The target is a polymerase beta nucleotidyltransferase domain-containing protein from Synergistales, possibly a single domain of it.

Target sequence: MLSDTSLTFIRSVAEEYGAARVWLFGSCLTGPEGEAKDIDLAVEGLSSKDYHAFWDRLLWADELGGKPVDVIRVEDNGFLVPIILDEGAEIYADREPQKIALHRV

Starting nanobody sequence: QLQLVESGGGLVQAGGSMRLSCAASGSIIDASFGWHRQAPGKQRELVAAILEEYPRYDDSVKGRFTISRDNTKNTVYLQMNSLKVEDTAVYYCARRDGGSGGKAYWGQGTQVTVSS

The site is a largely helical stretch of the target from Ser48 to Trp60, plus a neighboring loop and strand from Gly66 to Asp70. Numbering is sequential along each chain and follows no antibody scheme. All structures and binding outcomes here are computed predictions, not measurements.

The nanobody's CDR2 lies along the helical stretch, while its Ser32, His36, Leu46, Ala94 and Arg96 gather around target Trp60. Each step mutates the parent, meaning the best design so far, and is compared with it.

Problem. Describe the change in predicted affinity resulting from Gly98→Arg in CDR3.

Solution. Predicted affinity holds steady, so the parent stays. Glycine only grazes target Leu59, Val69 and Asp70. Arginine reaches target Trp55, but the cost of placing a charge by this hydrophobic patch may cancel the benefit.

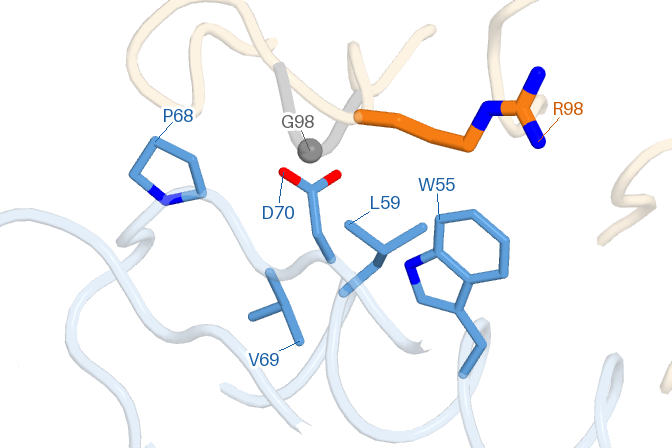
Gly98→Arg near target Trp55, Leu59 and Asp70, with the old side chain gray, the new one orange and target residues blue. The close-ups each come from a single predicted structure, whose polar contacts are dashed; a bond that most other predictions lack is treated as absent in the text.

Problem. Do Phe33→Ser in CDR1 and Arg96→Ser in CDR3 undermine what the parent already does well?

Solution. Yes, predicted binding suffers badly, and the variant cannot be placed reliably. Arg96 hydrogen-bonds to the backbone of target Leu59 and Gly66 and rests against Trp60, which Phe33 only brushes. Serine may be too short to replace arginine, or Phe33 may support the nanobody's fold; this step cannot separate the two.

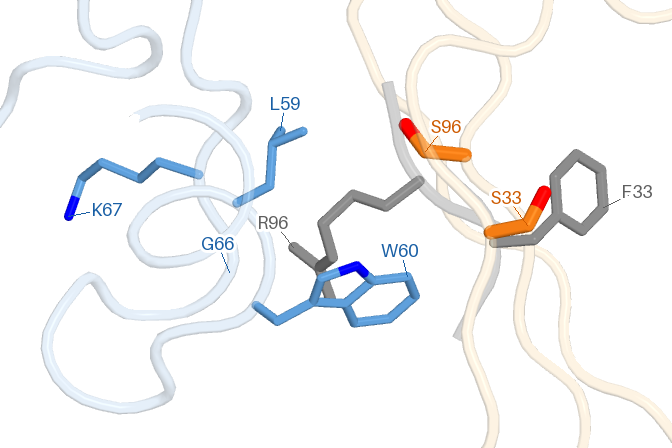
Phe33→Ser and Arg96→Ser, overlaid on the parent's pose, with target Leu59, Trp60 and Gly66.

Problem. Report the expected binding outcome of Tyr54→Asn in CDR2 relative to the parent.

Solution. Likely much impaired. Tyrosine hydrogen-bonds to target Ser48 and lies against Lys49 and His52, whereas the variant has no dependable pose. Asparagine can form hydrogen bonds too, but probably lacks the necessary reach and broad ring surface.

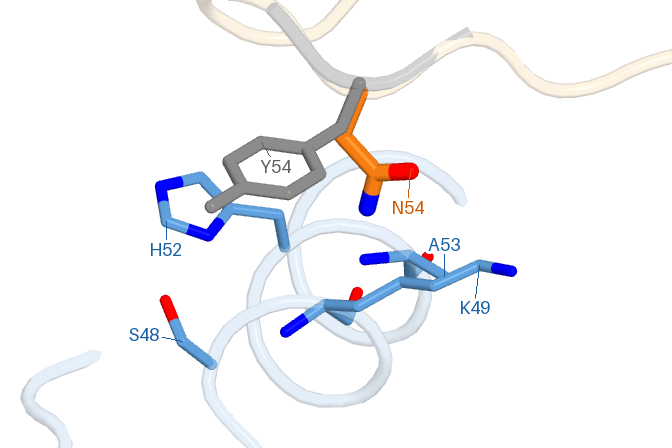
Tyr54→Asn, overlaid on the parent's pose, with target Ser48, Lys49 and His52.

Problem. Does binding get worse or better with Gly98→Ile in CDR3?

Solution. Better, the prediction says, and this variant becomes the parent. Where glycine offers almost no contact, isoleucine packs against target Trp55, and binder Arg96 gains a hydrogen bond to the backbone of target Lys67. Arginine reaches the same tryptophan without benefit, which suggests that a compact, nonpolar side chain suits this patch.

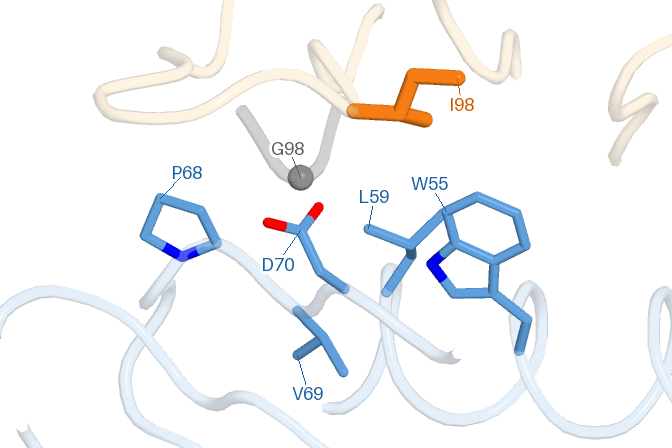
Gly98→Ile with target Trp55, Leu59 and Asp70.

Problem. Is the Tyr54→His variant a poorer binder than the parent?

Solution. Yes, it is predicted to be far poorer. The parent's tyrosine leans on target Lys49 and His52, but histidine yields no convincing complex. An aromatic ring alone seems insufficient, perhaps because this one is smaller and more polar.

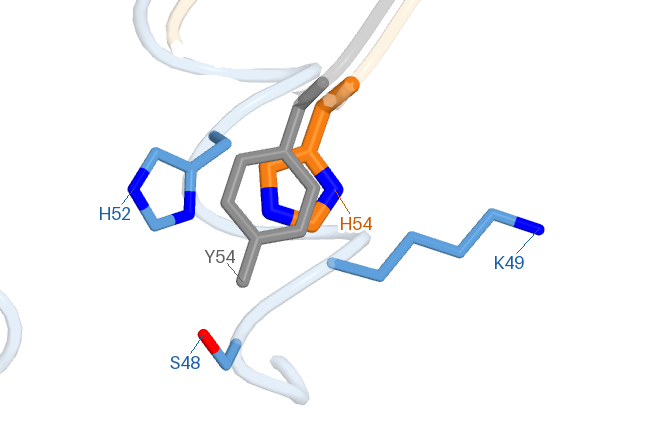
Tyr54→His with target Ser48, Lys49 and His52.

Problem. Describe how predicted affinity responds to Arg56→Lys in CDR2 together with Gly101→Arg in CDR3.

Solution. Predicted affinity falls sharply, and the pose becomes uncertain. In the parent, Arg56 touches target Ala53 and the like-charged Arg57, while Gly101 skims target Asp38. Lysine retains the possible repulsion and arginine adds bulk to CDR3, but neither mutation can be blamed alone.

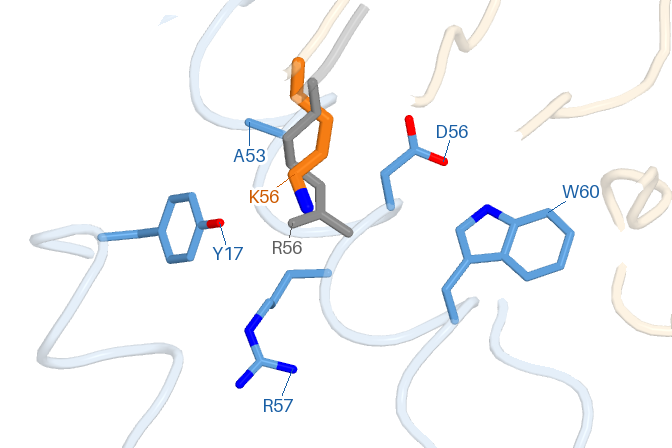
Arg56→Lys with target Ala53, Asp56 and Arg57.

Problem. Does Gly34→Asp in CDR1 undermine the parent's hold on the target?

Solution. Yes, it severely undermines predicted binding, leaving no trustworthy pose. Gly34 sits at the edge of contact with target Trp60. Aspartate plausibly crowds that ring and puts a negative charge where water has poor access.

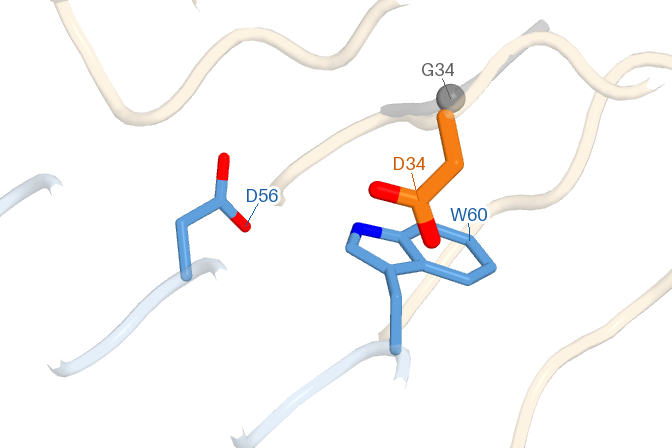
Gly34→Asp, overlaid on the parent's pose, with target Asp56 and Trp60.

Problem. Report the expected binding outcome of Arg96→Asp in CDR3.

Solution. Likely far weaker than the parent, with no settled placement. Arg96 hydrogen-bonds to the backbone of target Leu59, Gly66 and Lys67. The partners are presumably carbonyl oxygens, which need a hydrogen-bond donor that aspartate's side chain cannot supply.

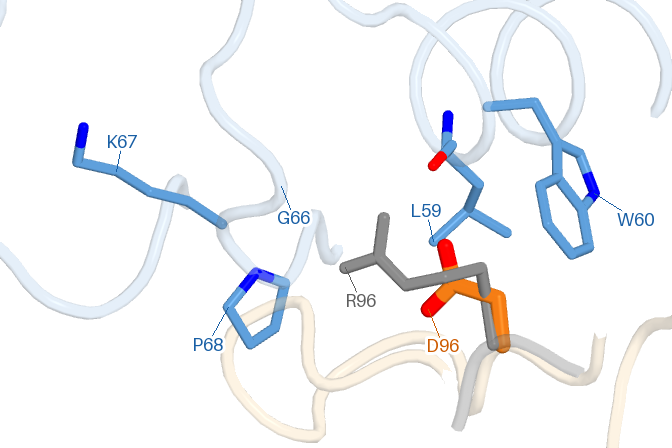
Arg96→Asp, overlaid on the parent's pose, with target Leu59, Gly66 and Lys67.

Problem. Can you tell whether binding gets worse or better with Gly99→Tyr in CDR3?

Solution. Most likely neither, by prediction, so the parent stays. Like glycine, tyrosine only grazes target Pro68. Elsewhere, binder Arg56 gains a salt bridge to target Asp56, binder Leu51 trades target His52 for Leu59, and binder Leu46 loses target Trp60. These shifts may offset one another.

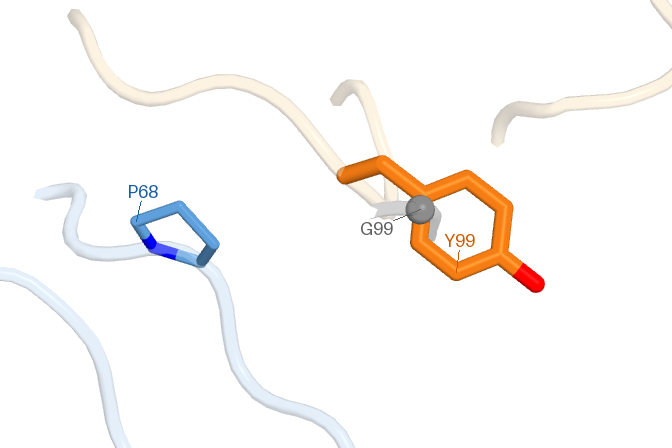
Gly99→Tyr with target Pro68.

Problem. Is the CDR3 variant carrying Arg96→Trp and Ser100→Tyr a poorer binder than the parent?

Solution. Yes, a much poorer one is predicted, and its position on the target is unresolved. Tryptophan probably cannot reproduce arginine's hydrogen bonds to the target backbone. Ser100 has only glancing contact with target Asp38 and Asp70, though a bulky ring there could also contribute.

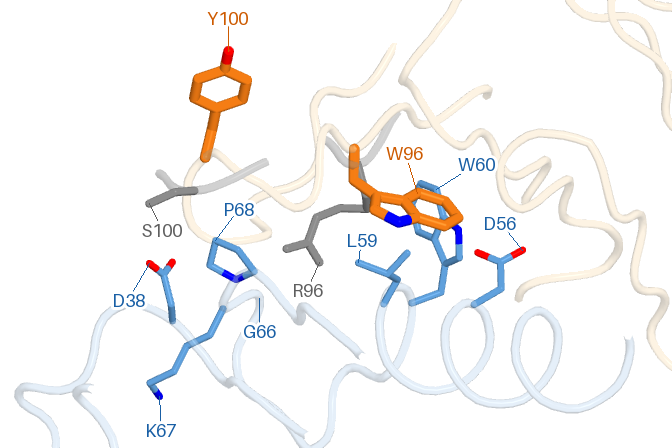
Arg96→Trp and Ser100→Tyr, overlaid on the parent's pose, with target Asp38, Trp60 and Gly66.

Problem. Describe the change in predicted affinity from Gly34→Phe in CDR1 with Ile98→Asn in CDR3.

Solution. Predicted affinity drops steeply, and no reliable complex emerges. Phenylalanine may not fit where glycine borders target Trp60, while asparagine replaces the nonpolar partner of target Trp55 with a polar one. Either or both could be responsible.

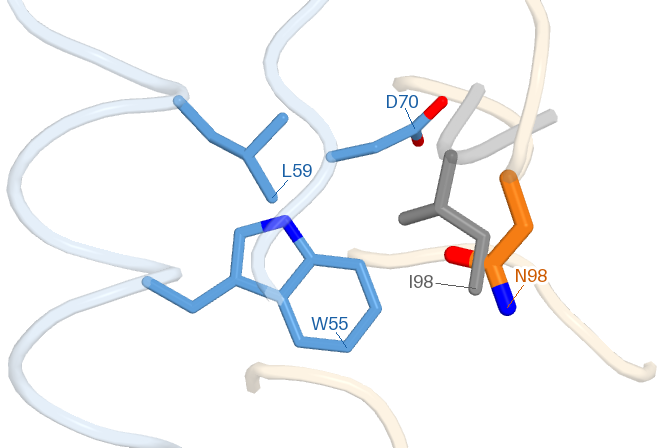
Ile98→Asn, overlaid on the parent's pose, with target Trp55, Leu59 and Asp70.

Problem. Does Ile98→Val undermine what the parent does well?

Solution. No, it keeps pace in predicted binding, and the parent retains isoleucine. Valine preserves the contact with target Trp55 and also meets Leu59. Either branched, hydrophobic side chain appears to serve.

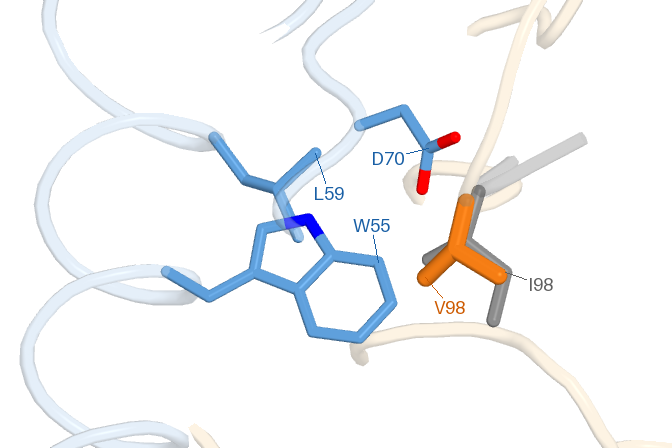
Ile98→Val with target Trp55, Leu59 and Asp70.

Problem. Report the expected binding outcome of Gly101→Ser in CDR3 relative to the parent.

Solution. Likely improved, and the mutation is carried forward. Glycine's faint contact with target Asp38 gives way to a faint one with Pro68, so the contacts do not explain the gain. Serine, being less flexible, might steady the loop.

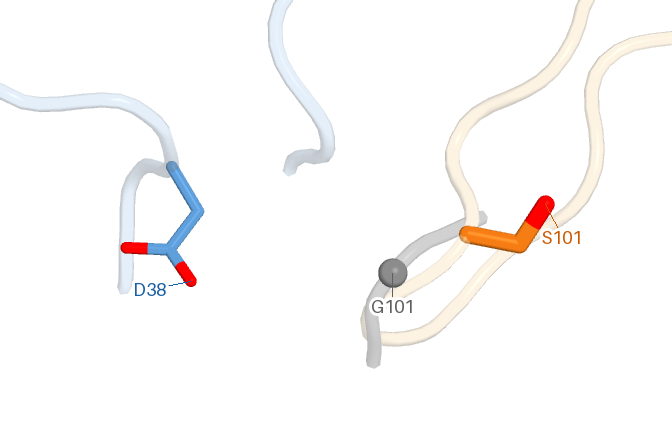
Gly101→Ser with target Asp38.

Problem. Does binding get worse or better with Leu51→Tyr in CDR2 plus Gly102→His in CDR3?

Solution. Much worse is the prediction, with no credible pose. Leu51 nestles against target His52, Trp55 and Asp56, where tyrosine may be too large. Gly102 just brushes target Gly66 and Pro68, and histidine could disturb the fit there as well, so the cause stays open.

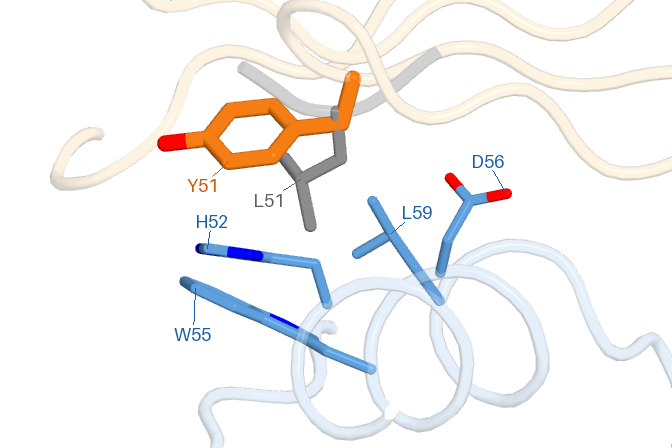
Leu51→Tyr with target His52, Trp55 and Asp56.

Problem. Is the Arg96→Tyr variant a poorer binder than the parent?

Solution. Yes, it is expected to be far poorer, and it finds no clear placement. Arginine lies against target Trp60 while bonding to the backbone of Leu59, Gly66 and Lys67. Tyrosine has a donor hydroxyl, but its rigid ring probably cannot present it in the same space.

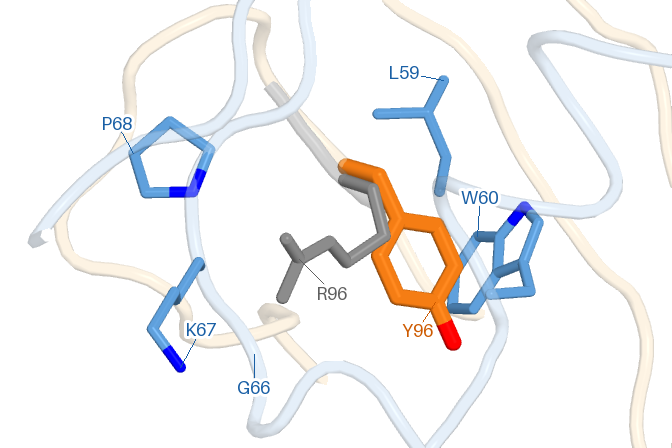
Arg96→Tyr, overlaid on the parent's pose, with target Leu59, Trp60 and Gly66.

Problem. Describe the effect on predicted affinity of Arg56→Lys in CDR2 with Ala94→Met in CDR3.

Solution. Predicted affinity falls a long way, and the complex cannot be modeled with confidence. The small Ala94 sits directly against target Trp60, where methionine may lack room. Lysine keeps a positive charge at the position facing target Arg57, but without a variant isolating it, its share is unknown.

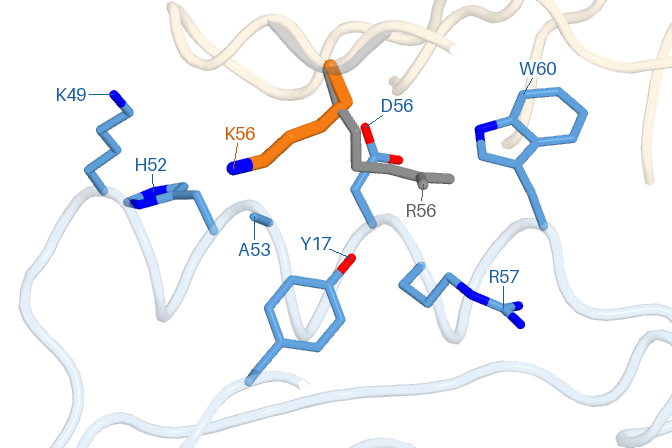
Arg56→Lys, overlaid on the parent's pose, with target Ala53, Asp56 and Arg57.

Problem. Do Arg56→Ile in CDR2 and Ala104→Lys in CDR3 undermine the parent's strengths?

Solution. No, they build on them: predicted binding improves, and both are carried forward. Ile56 keeps the contact with target Ala53, meets Asp56 in place of Arg57, and removes the pairing of like charges. Lys104 reaches target Trp60, whereas alanine has no steady partner.

Elsewhere, binder Ser32 settles against target Trp60, binder Leu51 gains a backbone hydrogen bond to target Asp56, and binder Arg96 shifts its packing from target Gly66 to Leu59. Charge relief and better coverage of Trp60 are both plausible causes, and neither mutation earns sole credit.

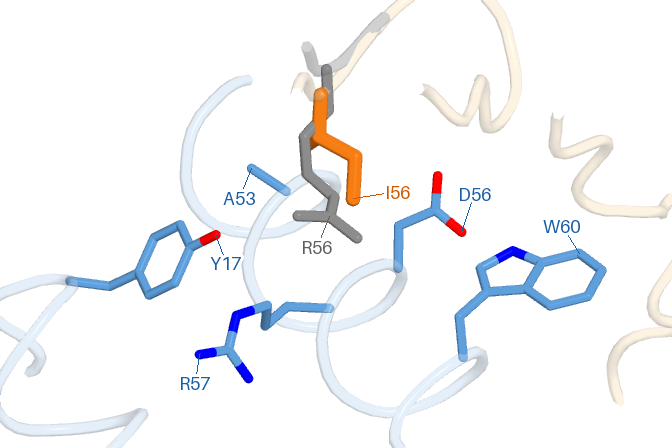
Arg56→Ile with target Ala53, Asp56 and Arg57.

Problem. Report the expected binding outcome of Arg96→Asn relative to the parent.

Solution. Likely comparable, so arginine stays. Asparagine keeps the hydrogen bond to the backbone of target Leu59 and the contact with Trp60, but loses the bonds to Gly66 and Lys67. Binder Lys104 now touches target Gly66. A small neutral donor thus seems sufficient here, although that tolerance may depend on Lys104.

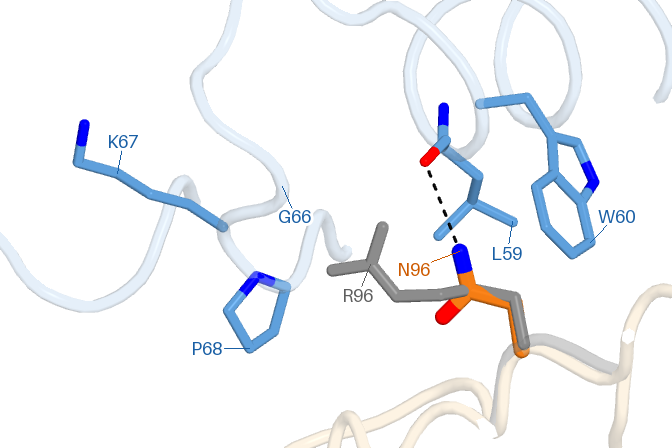
Arg96→Asn with target Leu59, Trp60, Gly66 and Lys67.

The best design overall carries Arg56→Ile, Gly98→Ile, Gly101→Ser and Ala104→Lys. Its predicted binding is far better than that of the starting design, and its interface is modeled with moderate confidence.

Final sequence: QLQLVESGGGLVQAGGSMRLSCAASGSIIDASFGWHRQAPGKQRELVAAILEEYPIYDDSVKGRFTISRDNTKNTVYLQMNSLKVEDTAVYYCARRDIGSSGKKYWGQGTQVTVSS

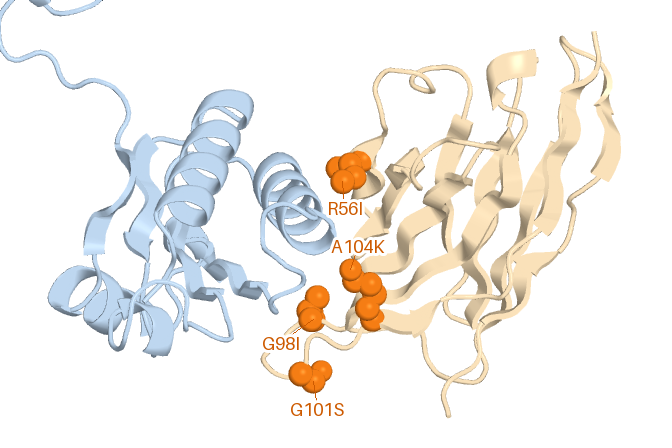
The final complex, with the target pale blue, the binder pale orange and side chains that differ from the start as orange spheres.

The predictions favor a binder that surrounds target Trp60, here with Ser32, His36, Leu46, Ala94, Arg96 and Lys104, and covers target Trp55 with isoleucine or valine at position 98. At binder position 96 they favor a donor able to reach the target backbone: arginine or, at least in the final design, asparagine. Along the helix, the favored arrangement has binder Leu51, Glu52 and Tyr54 around target His52. Serine is preferred to glycine at binder position 101, and isoleucine at 56 is favored in combination with Lys104.

On the binder, the predictions argue against asparagine or histidine at 54, aspartate at 34, and aspartate or tyrosine at 96. Larger side chains at 34, 51 and 94, tryptophan at 96 and lysine at 56 also look risky, though that evidence comes only from paired mutations.